Mutations in an antibody Fv modelled against an acyl-CoA thioesterase

The target was an acyl-CoA thioesterase from Alphaproteobacteria, possibly a single domain of it.

Target sequence: MNNVVHYKLFDTAINSWLIEAGLLDPLNGSVIGLVVETGCRYHAEAAFPDRITAGIAVERLGGSSVTYEIGLYRNDAQTAFADGRFVHVYVDKASRRPVALPGPWREKLAEICQ

Starting Fv, numbered sequentially along each chain: VH: QVQLQQSGAELVKPGASVKLSCKASGYTFTDYDIYWVKQRPGQGLEWIGEIHPFVGGTNFNEKFKSKATLTVDKSSSTAYMQLSSLTSEDSAVYYCTRENKYSYWGQGTLVTVSA VL: DIQMTQSPASLSVSVGETVTITCRASENVGKLLAWYQQKQGKSPQLLVYAASKLADGVPSRFSGSGSGTQYSLKINSLQSEDFGSYYCQHMLKLPFTFGGGTKLEIK

Predicted starting complex, target first:
Amino acid sequence: MNNVVHYKLFDTAINSWLIEAGLLDPLNGSVIGLVVETGCRYHAEAAFPDRITAGIAVERLGGSSVTYEIGLYRNDAQTAFADGRFVHVYVDKASRRPVALPGPWREKLAEICQ
Amino acid sequence: QVQLQQSGAELVKPGASVKLSCKASGYTFTDYDIYWVKQRPGQGLEWIGEIHPFVGGTNFNEKFKSKATLTVDKSSSTAYMQLSSLTSEDSAVYYCTRENKYSYWGQGTLVTVSA
Amino acid sequence: DIQMTQSPASLSVSVGETVTITCRASENVGKLLAWYQQKQGKSPQLLVYAASKLADGVPSRFSGSGSGTQYSLKINSLQSEDFGSYYCQHMLKLPFTFGGGTKLEIK
């Protein structure tokens, strides 16, 4: 699995969590997340037909930005084969200016704060 | 090791502006929001607003939105707050601090607005 | 704006006693609540974040608790260095307001 696939999995994990939590509406919402910083470490390889799952936590909950930590796990492993750190800034879709995270966002993200 | 060194006391006239500084050291300046807080003598704390040094985003308490302007200089790891159209109600100690669980407060800057 | 109501406004106690300070939010703040200590003439210092987590270097005699709209800071076996003012602050939504403060004085 190459680095581009790992970054897509990290991005998908974050956005899926936000959508499932009812926070992000990619079609109708006025707020979008922009990636401003990323980092990733690889500990082992994953390959077909491995099943990949993601664990997500919030390291930092800022006014308009969030730092996520994501672990990727193959099959039933309890140790991540890759982990990533992503800084997202949330902006108004129209103006592209940073917006304050709404209360419901902050409350839900706080549930997975480290 | 972490320090937020604030500028010295200011004595200013009503109607003037003042620019306060907050120089950070001992950590990566661009990783954390900086909050600004007002405390009038013998009184409680008021949250003025915040700035993220890397992203450049600002958020304000609406009470202070027309009073305060927040900027940063990344090259000097310094946050600034400009207070405009000063009145006696602006006489206070002003603090800078890092956000939330990363809280470290500057020593405060006394601003006195006097005719 | 979310109002933060602290009680009591002031309290006179002796060294060795146990003190509880309360903070009530006008709406649910989701445990996004911090406690600060301010000694006279000094800057505030963080004691508790996320309602119940102690900041680094804070003595274990301090503890925070609560959820929803009701939060408390407890000081067990009060020491002479604990006298000063205490403030709560929420970080749920703008503005991130503080409580009115509690002044803790030696009896």

All structures and effects on binding were computed predictions, and none was measured.

1. With heavy T28R and D31S, the predicted interaction with the target suffered. Heavy R28 formed a new salt bridge with target E37, and S31 replaced an aspartate's like-charge approach to E37 with a hydrogen bond. Both changes looked favorable, but heavy N59 and Y102 lost hydrogen bonds to target S64 and E59, which may have offset them.

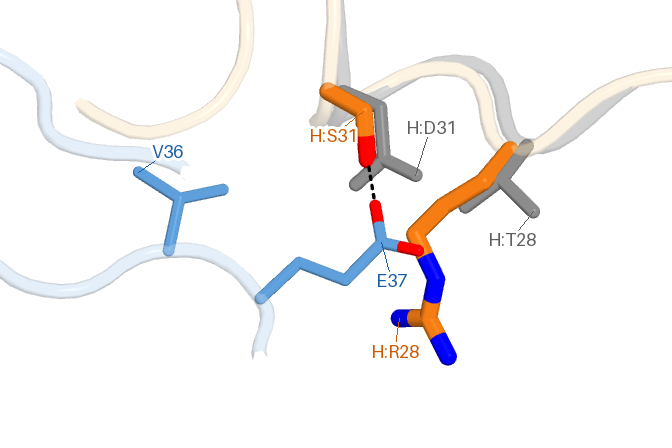
Heavy T28R and D31S near target V36 and E37, with the old binder laid onto the new pose (old side chains gray, new orange, target blue). The close-ups each come from a single predicted structure, whose polar contacts are dashed; a bond that most other predictions lack is treated as absent in the text.

2. Heavy E99Q with light M91T and L92Y gave a loss in predicted binding relative to the working design, still the starting Fv. Neutral heavy Q99 gave up the salt bridge to target R60. Light T91 kept its backbone hydrogen bond to target R106, whereas Y92 lost its own but still lay against G103 and E107.

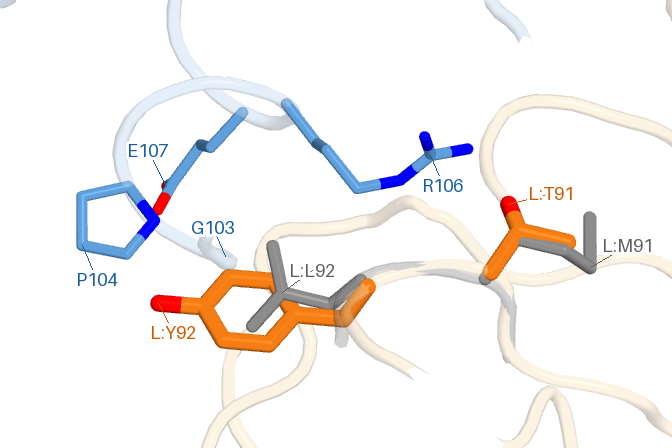
Light M91T and L92Y beside target G103, R106 and E107.

3. Heavy V55F with light K53Y and L92N was predicted to be strongly detrimental. Heavy V55 had rested on target V89, light K53 had bonded to the backbone of Q114, and light L92 had covered G103 and E107. The candidate could not be placed reliably, so its contacts offered no explanation.

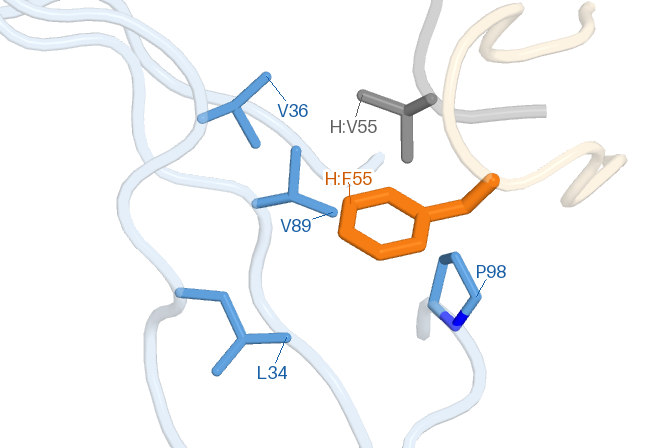
Heavy V55F near target L34, V36, V89 and P98.

4. Heavy N59S and Y102W with light L94F gave a binder expected to be far looser than the working design. Heavy N59 had contacted target S64 and A100, heavy Y102 had contacted E59 and R60, and light L94 had met A100. Larger rings may have crowded the interface, but the pose was too uncertain to tell.

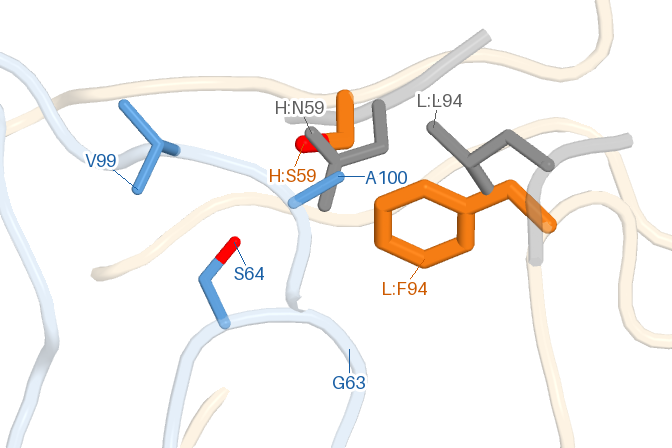
Heavy N59S and light L94F near target G63, S64 and A100.

5. For heavy N59I with light N28Y and G30H, the predicted consequence for complex formation was a large loss. Isoleucine could not supply the side-chain hydrogen bond from heavy N59 to target S64, and both light mutations added bulk where the binder had only grazed E107. Again, no dependable pose emerged.

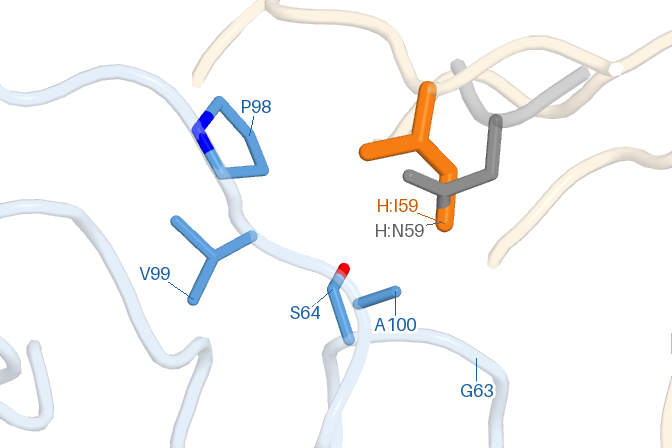
Heavy N59I near target S64, P98 and A100.

6. With heavy T58A and light L92Y, the modelled interaction was essentially unaffected. Heavy position 58 made no lasting contact in either form. Light Y92 covered target G103 and E107, as leucine had, but lacked the backbone hydrogen bond to R106.

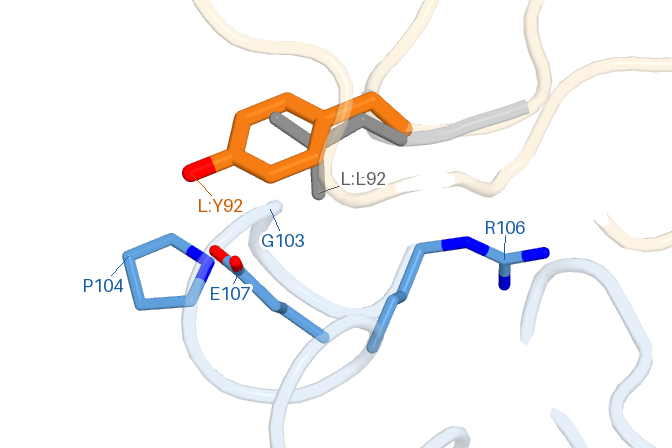
Light L92Y beside target G103, R106 and E107.

7. Light M91T and L92Y gave a gain in predicted binding, and both were carried forward. Each position kept its backbone hydrogen bond to target R106, and Y92 lay against G103 and E107. The smaller threonine may have helped accommodate the ring, although the contacts barely changed. Candidate 2 differed only by heavy E99Q, which implicated that mutation in the earlier loss.

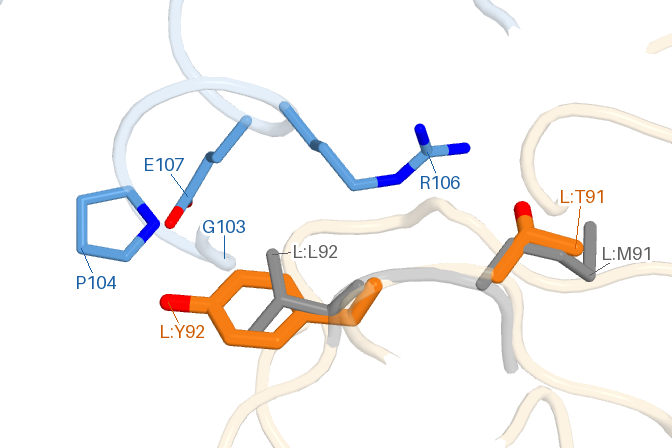
Light M91T and L92Y with target G103, P104, R106 and E107.

8. Heavy D31N and K101R with light L94F were likely, in the model, detrimental to binding. Heavy N31 hydrogen-bonded to target E37 but forfeited a salt bridge to R85 that the aspartate made in the working design. Heavy position 101 switched backbone partners from target Q114 to E59, and light F94 added contact with G63. Heavy N59 lost its bond to target S64.

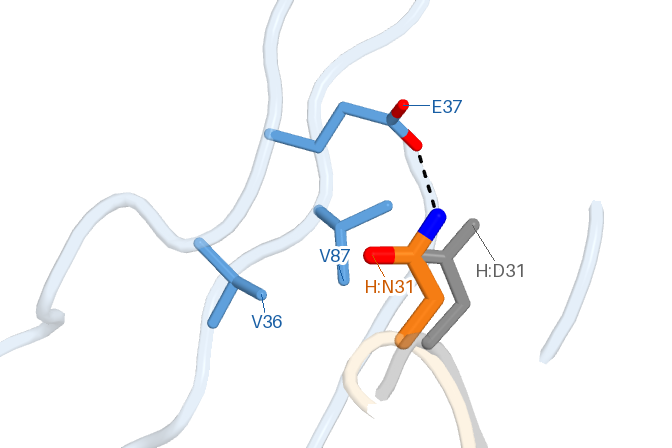
Heavy D31N near target V36, E37 and V87, with the old binder laid onto the new pose.

9. Heavy T28R, D33E and T58A gave a binder predicted to be on par with the working design. Heavy R28 paired with target E37, and the backbone of A58 bonded to R97. The longer heavy E33 kept the aspartate's links to target R60 and G63 while adding hydrogen bonds to S64 and S65. The loss of the heavy E99 salt bridge to target R60 and the heavy N59 bond to S64 may have cancelled these additions.

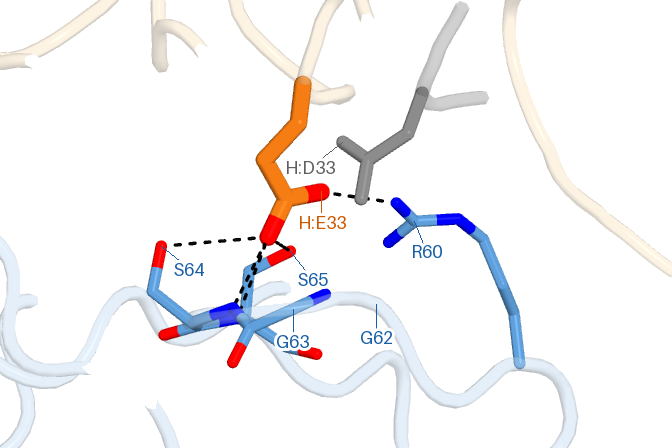
Heavy D33E with target R60 and the G62 to S65 segment.

10. For heavy D33E, H52L and T58A, the predicted consequence was a gain, and all three entered the working design. Heavy E33 again engaged target R60 and the G62 to S65 segment, and A58 bonded to R97. Heavy H52 had only brushed the target, whereas leucine packed against S64, V89 and P98. Since this candidate differed from candidate 9 in carrying H52L instead of T28R, filling that largely nonpolar patch plausibly helped.

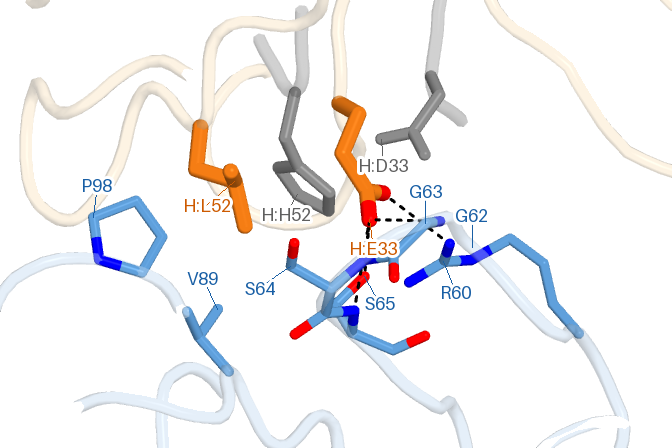
Heavy D33E and H52L with target R60, G62 to S65, V89 and P98.

11. With heavy T30I and N59H and light Y92H, the predicted interaction suffered. Heavy I30 gained packing on target V36, and light H92 added a hydrogen bond to E107. Heavy H59 traded the bond to target S64 for contacts along P98 to A100, while heavy E50 lost its bond to S64 and L52 left S64 and P98. The weakened hold on S64 may have outweighed the new contacts.

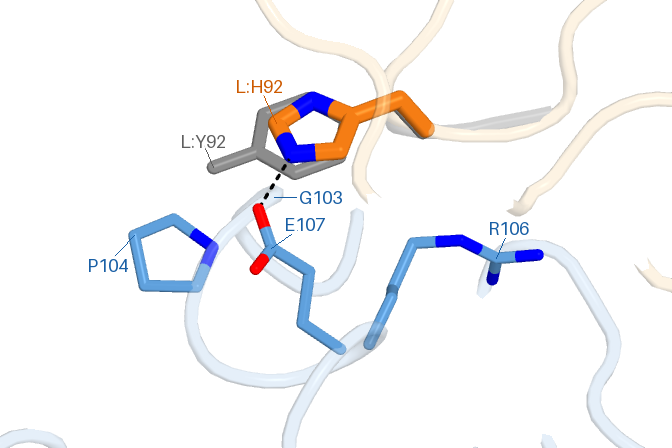
Light Y92H beside target G103, R106 and E107.

12. Heavy T28R and D31S with light K93E produced a gain in computed binding, and all three were retained. Heavy R28 formed a salt bridge with target E37 and bonded to the V36 backbone. Heavy S31 replaced the repulsion from target E37 with a hydrogen bond, at the cost of the R85 salt bridge. Light position 93 remained peripheral, though an acid might suit nearby target R106 better than lysine. The same heavy pair had fared worse in candidate 1, so the gain probably depended on K93E, the intervening mutations or both.

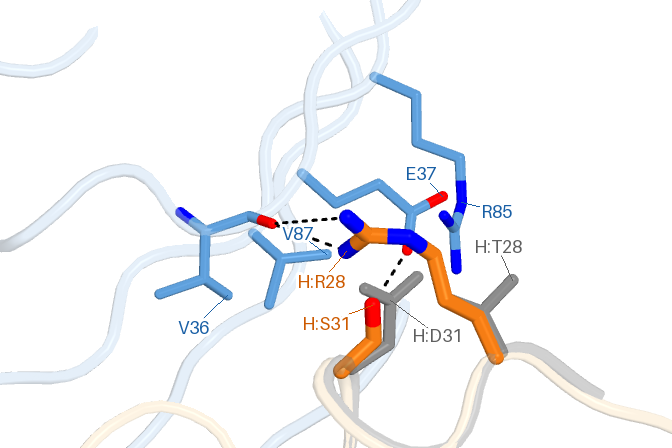
Heavy T28R and D31S with target V36, E37, R85 and V87.

13. Heavy Y35N with light G30A and Y92Q was predicted to be highly detrimental. The shorter heavy N35 no longer reached the backbone of target G63. Light A30 met target E107 and Q92 hydrogen-bonded to it, but the tyrosine's packing and the backbone bond to R106 disappeared. Removing two well-placed aromatic residues was the probable cost.

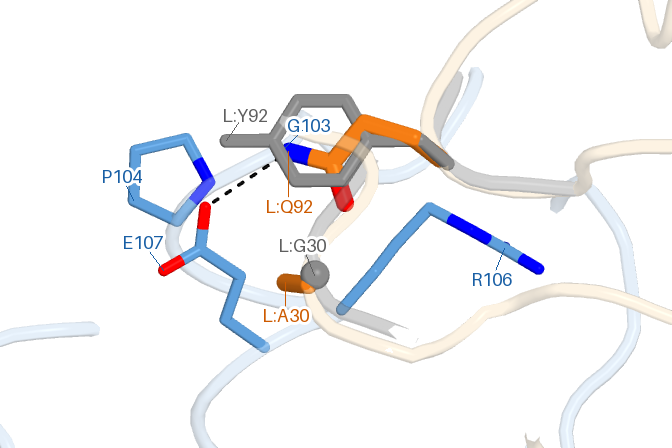
Light G30A and Y92Q near target G103, R106 and E107.

14. Heavy A58Y and light L32K gave a binder expected to be much looser. Heavy Y58 lost the backbone bond to target R97, and neighboring N59 lost its bond to P98. Light K32 gave up leucine's packing on target R106, possibly because the two positive charges repelled.

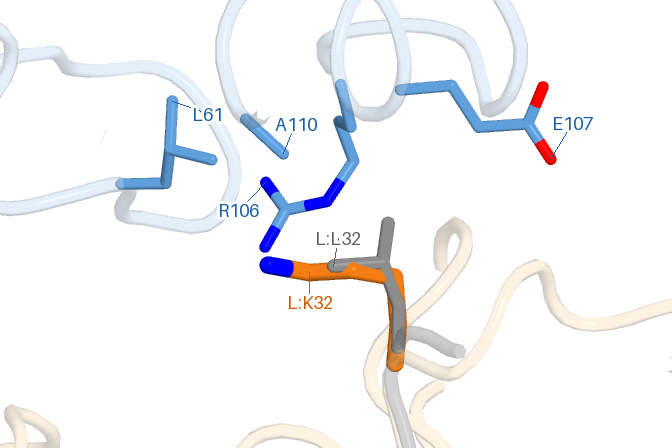
Light L32K near target L61, R106 and A110.

15. For heavy Y32D and V55I with light L32D, the modelled consequence was a large loss. Heavy D32 stayed against target R60 but lost the tyrosine's hydrogen bond to R85, while I55 met P98 as valine had. Light D32 made only glancing contact with target R106, so an opposite charge did not replace leucine's packing.

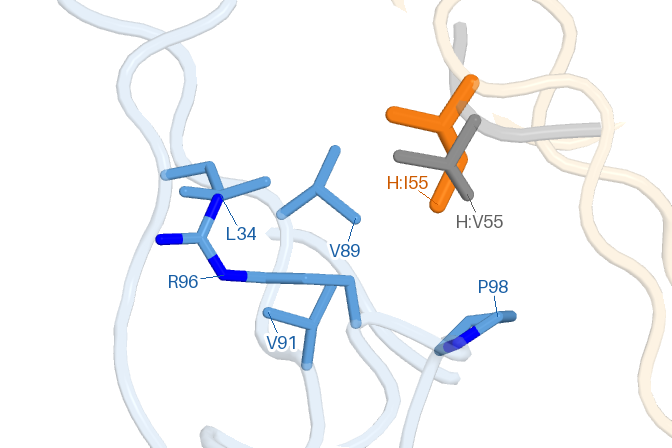
Heavy V55I near target L34, V89 and P98.

16. With heavy Y35F and F54Y and light L32Y, the predicted interaction suffered greatly. Lacking the hydroxyl, heavy F35 lost the hydrogen bond to target G63, while Y54 stayed on V36. Light Y32 made more contacts than leucine, spanning target L61, R106 and A110, but light T91 lost its backbone bond to R106. The two lost bonds may have mattered more than the added packing.

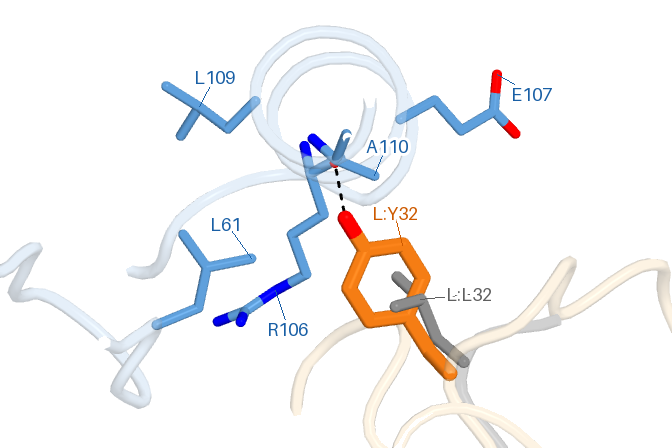
Light L32Y with target L61, R106 and A110.

17. Heavy E33D and F54S resulted in a loss of predicted binding. The shorter heavy D33 kept only a hydrogen bond to target S65, losing the R60 salt bridge and the backbone bonds along G63 to S65. Heavy S54 still touched target V36 but offered less nonpolar surface. Either change could have contributed.

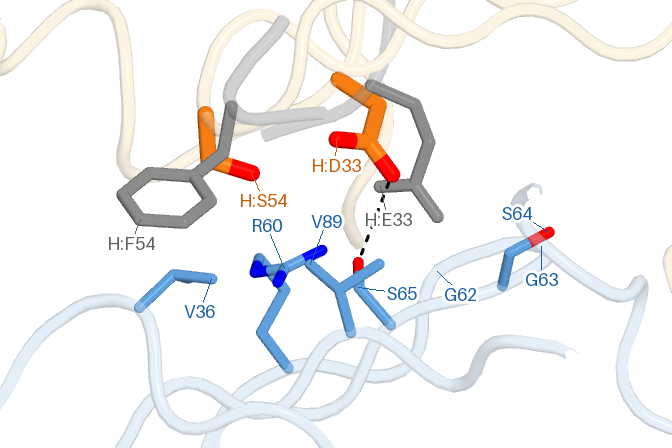
Heavy E33D and F54S near target V36, R60 and G62 to S65.

18. Heavy N59D and light L32I were predicted to be severely detrimental. Heavy D59 exchanged hydrogen bonds with target S64 and P98 for a salt bridge to R97, and heavy S31 lost its hold on R60 and V87. Light I32 touched target E107 and A110 as well as R106. The distant losses suggested a shifted pose, but did not identify the mutation responsible.

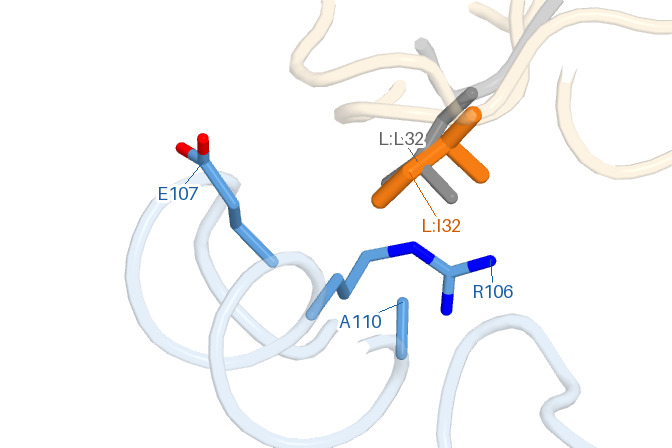
Light L32I beside target R106, E107 and A110.

Candidate 12 was the best overall, with a confidently modelled interface and far better predicted binding than the starting Fv. It carried heavy T28R, D31S, D33E, H52L and T58A, and light M91T, L92Y and K93E.

Final sequence: VH: QVQLQQSGAELVKPGASVKLSCKASGYRFTSYEIYWVKQRPGQGLEWIGEILPFVGGANFNEKFKSKATLTVDKSSSTAYMQLSSLTSEDSAVYYCTRENKYSYWGQGTLVTVSA VL: DIQMTQSPASLSVSVGETVTITCRASENVGKLLAWYQQKQGKSPQLLVYAASKLADGVPSRFSGSGSGTQYSLKINSLQSEDFGSYYCQHTYELPFTFGGGTKLEIK

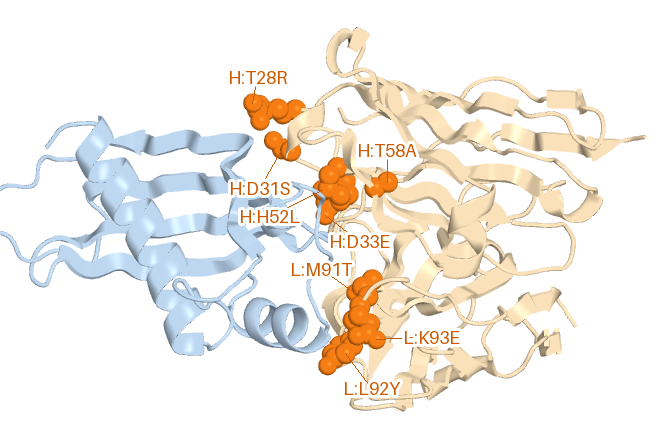
The final complex, with the target pale blue, the binder pale orange and side chains that differ from the start as orange spheres.

Because mutations were tested in groups, most single-position preferences remained inferences. The predictions favored polar side chains able to reach target R60 and the G62 to S65 segment: glutamate at heavy 33, tyrosine at heavy 35, and the retained heavy E50 and N59. They favored nonpolar packing by heavy L52, F54 and V55 on the patch formed by target V36, V89 and P98, with a small residue at heavy 58. Near target E37, heavy R28 and a neutral S31 were favored, though only alongside the other retained mutations. At the target helix bearing R106, the preferred arrangement was light L32, T91 and Y92, with both backbone hydrogen bonds to R106 intact.

The predictions argued against replacing heavy N59, heavy Y35 or light L32, since every candidate that did so fared worse, and against neutralizing heavy E99 in the early design. Extra contacts or a new salt bridge generally did not help when the existing hydrogen bonds around target G63, S64 and R106 were lost.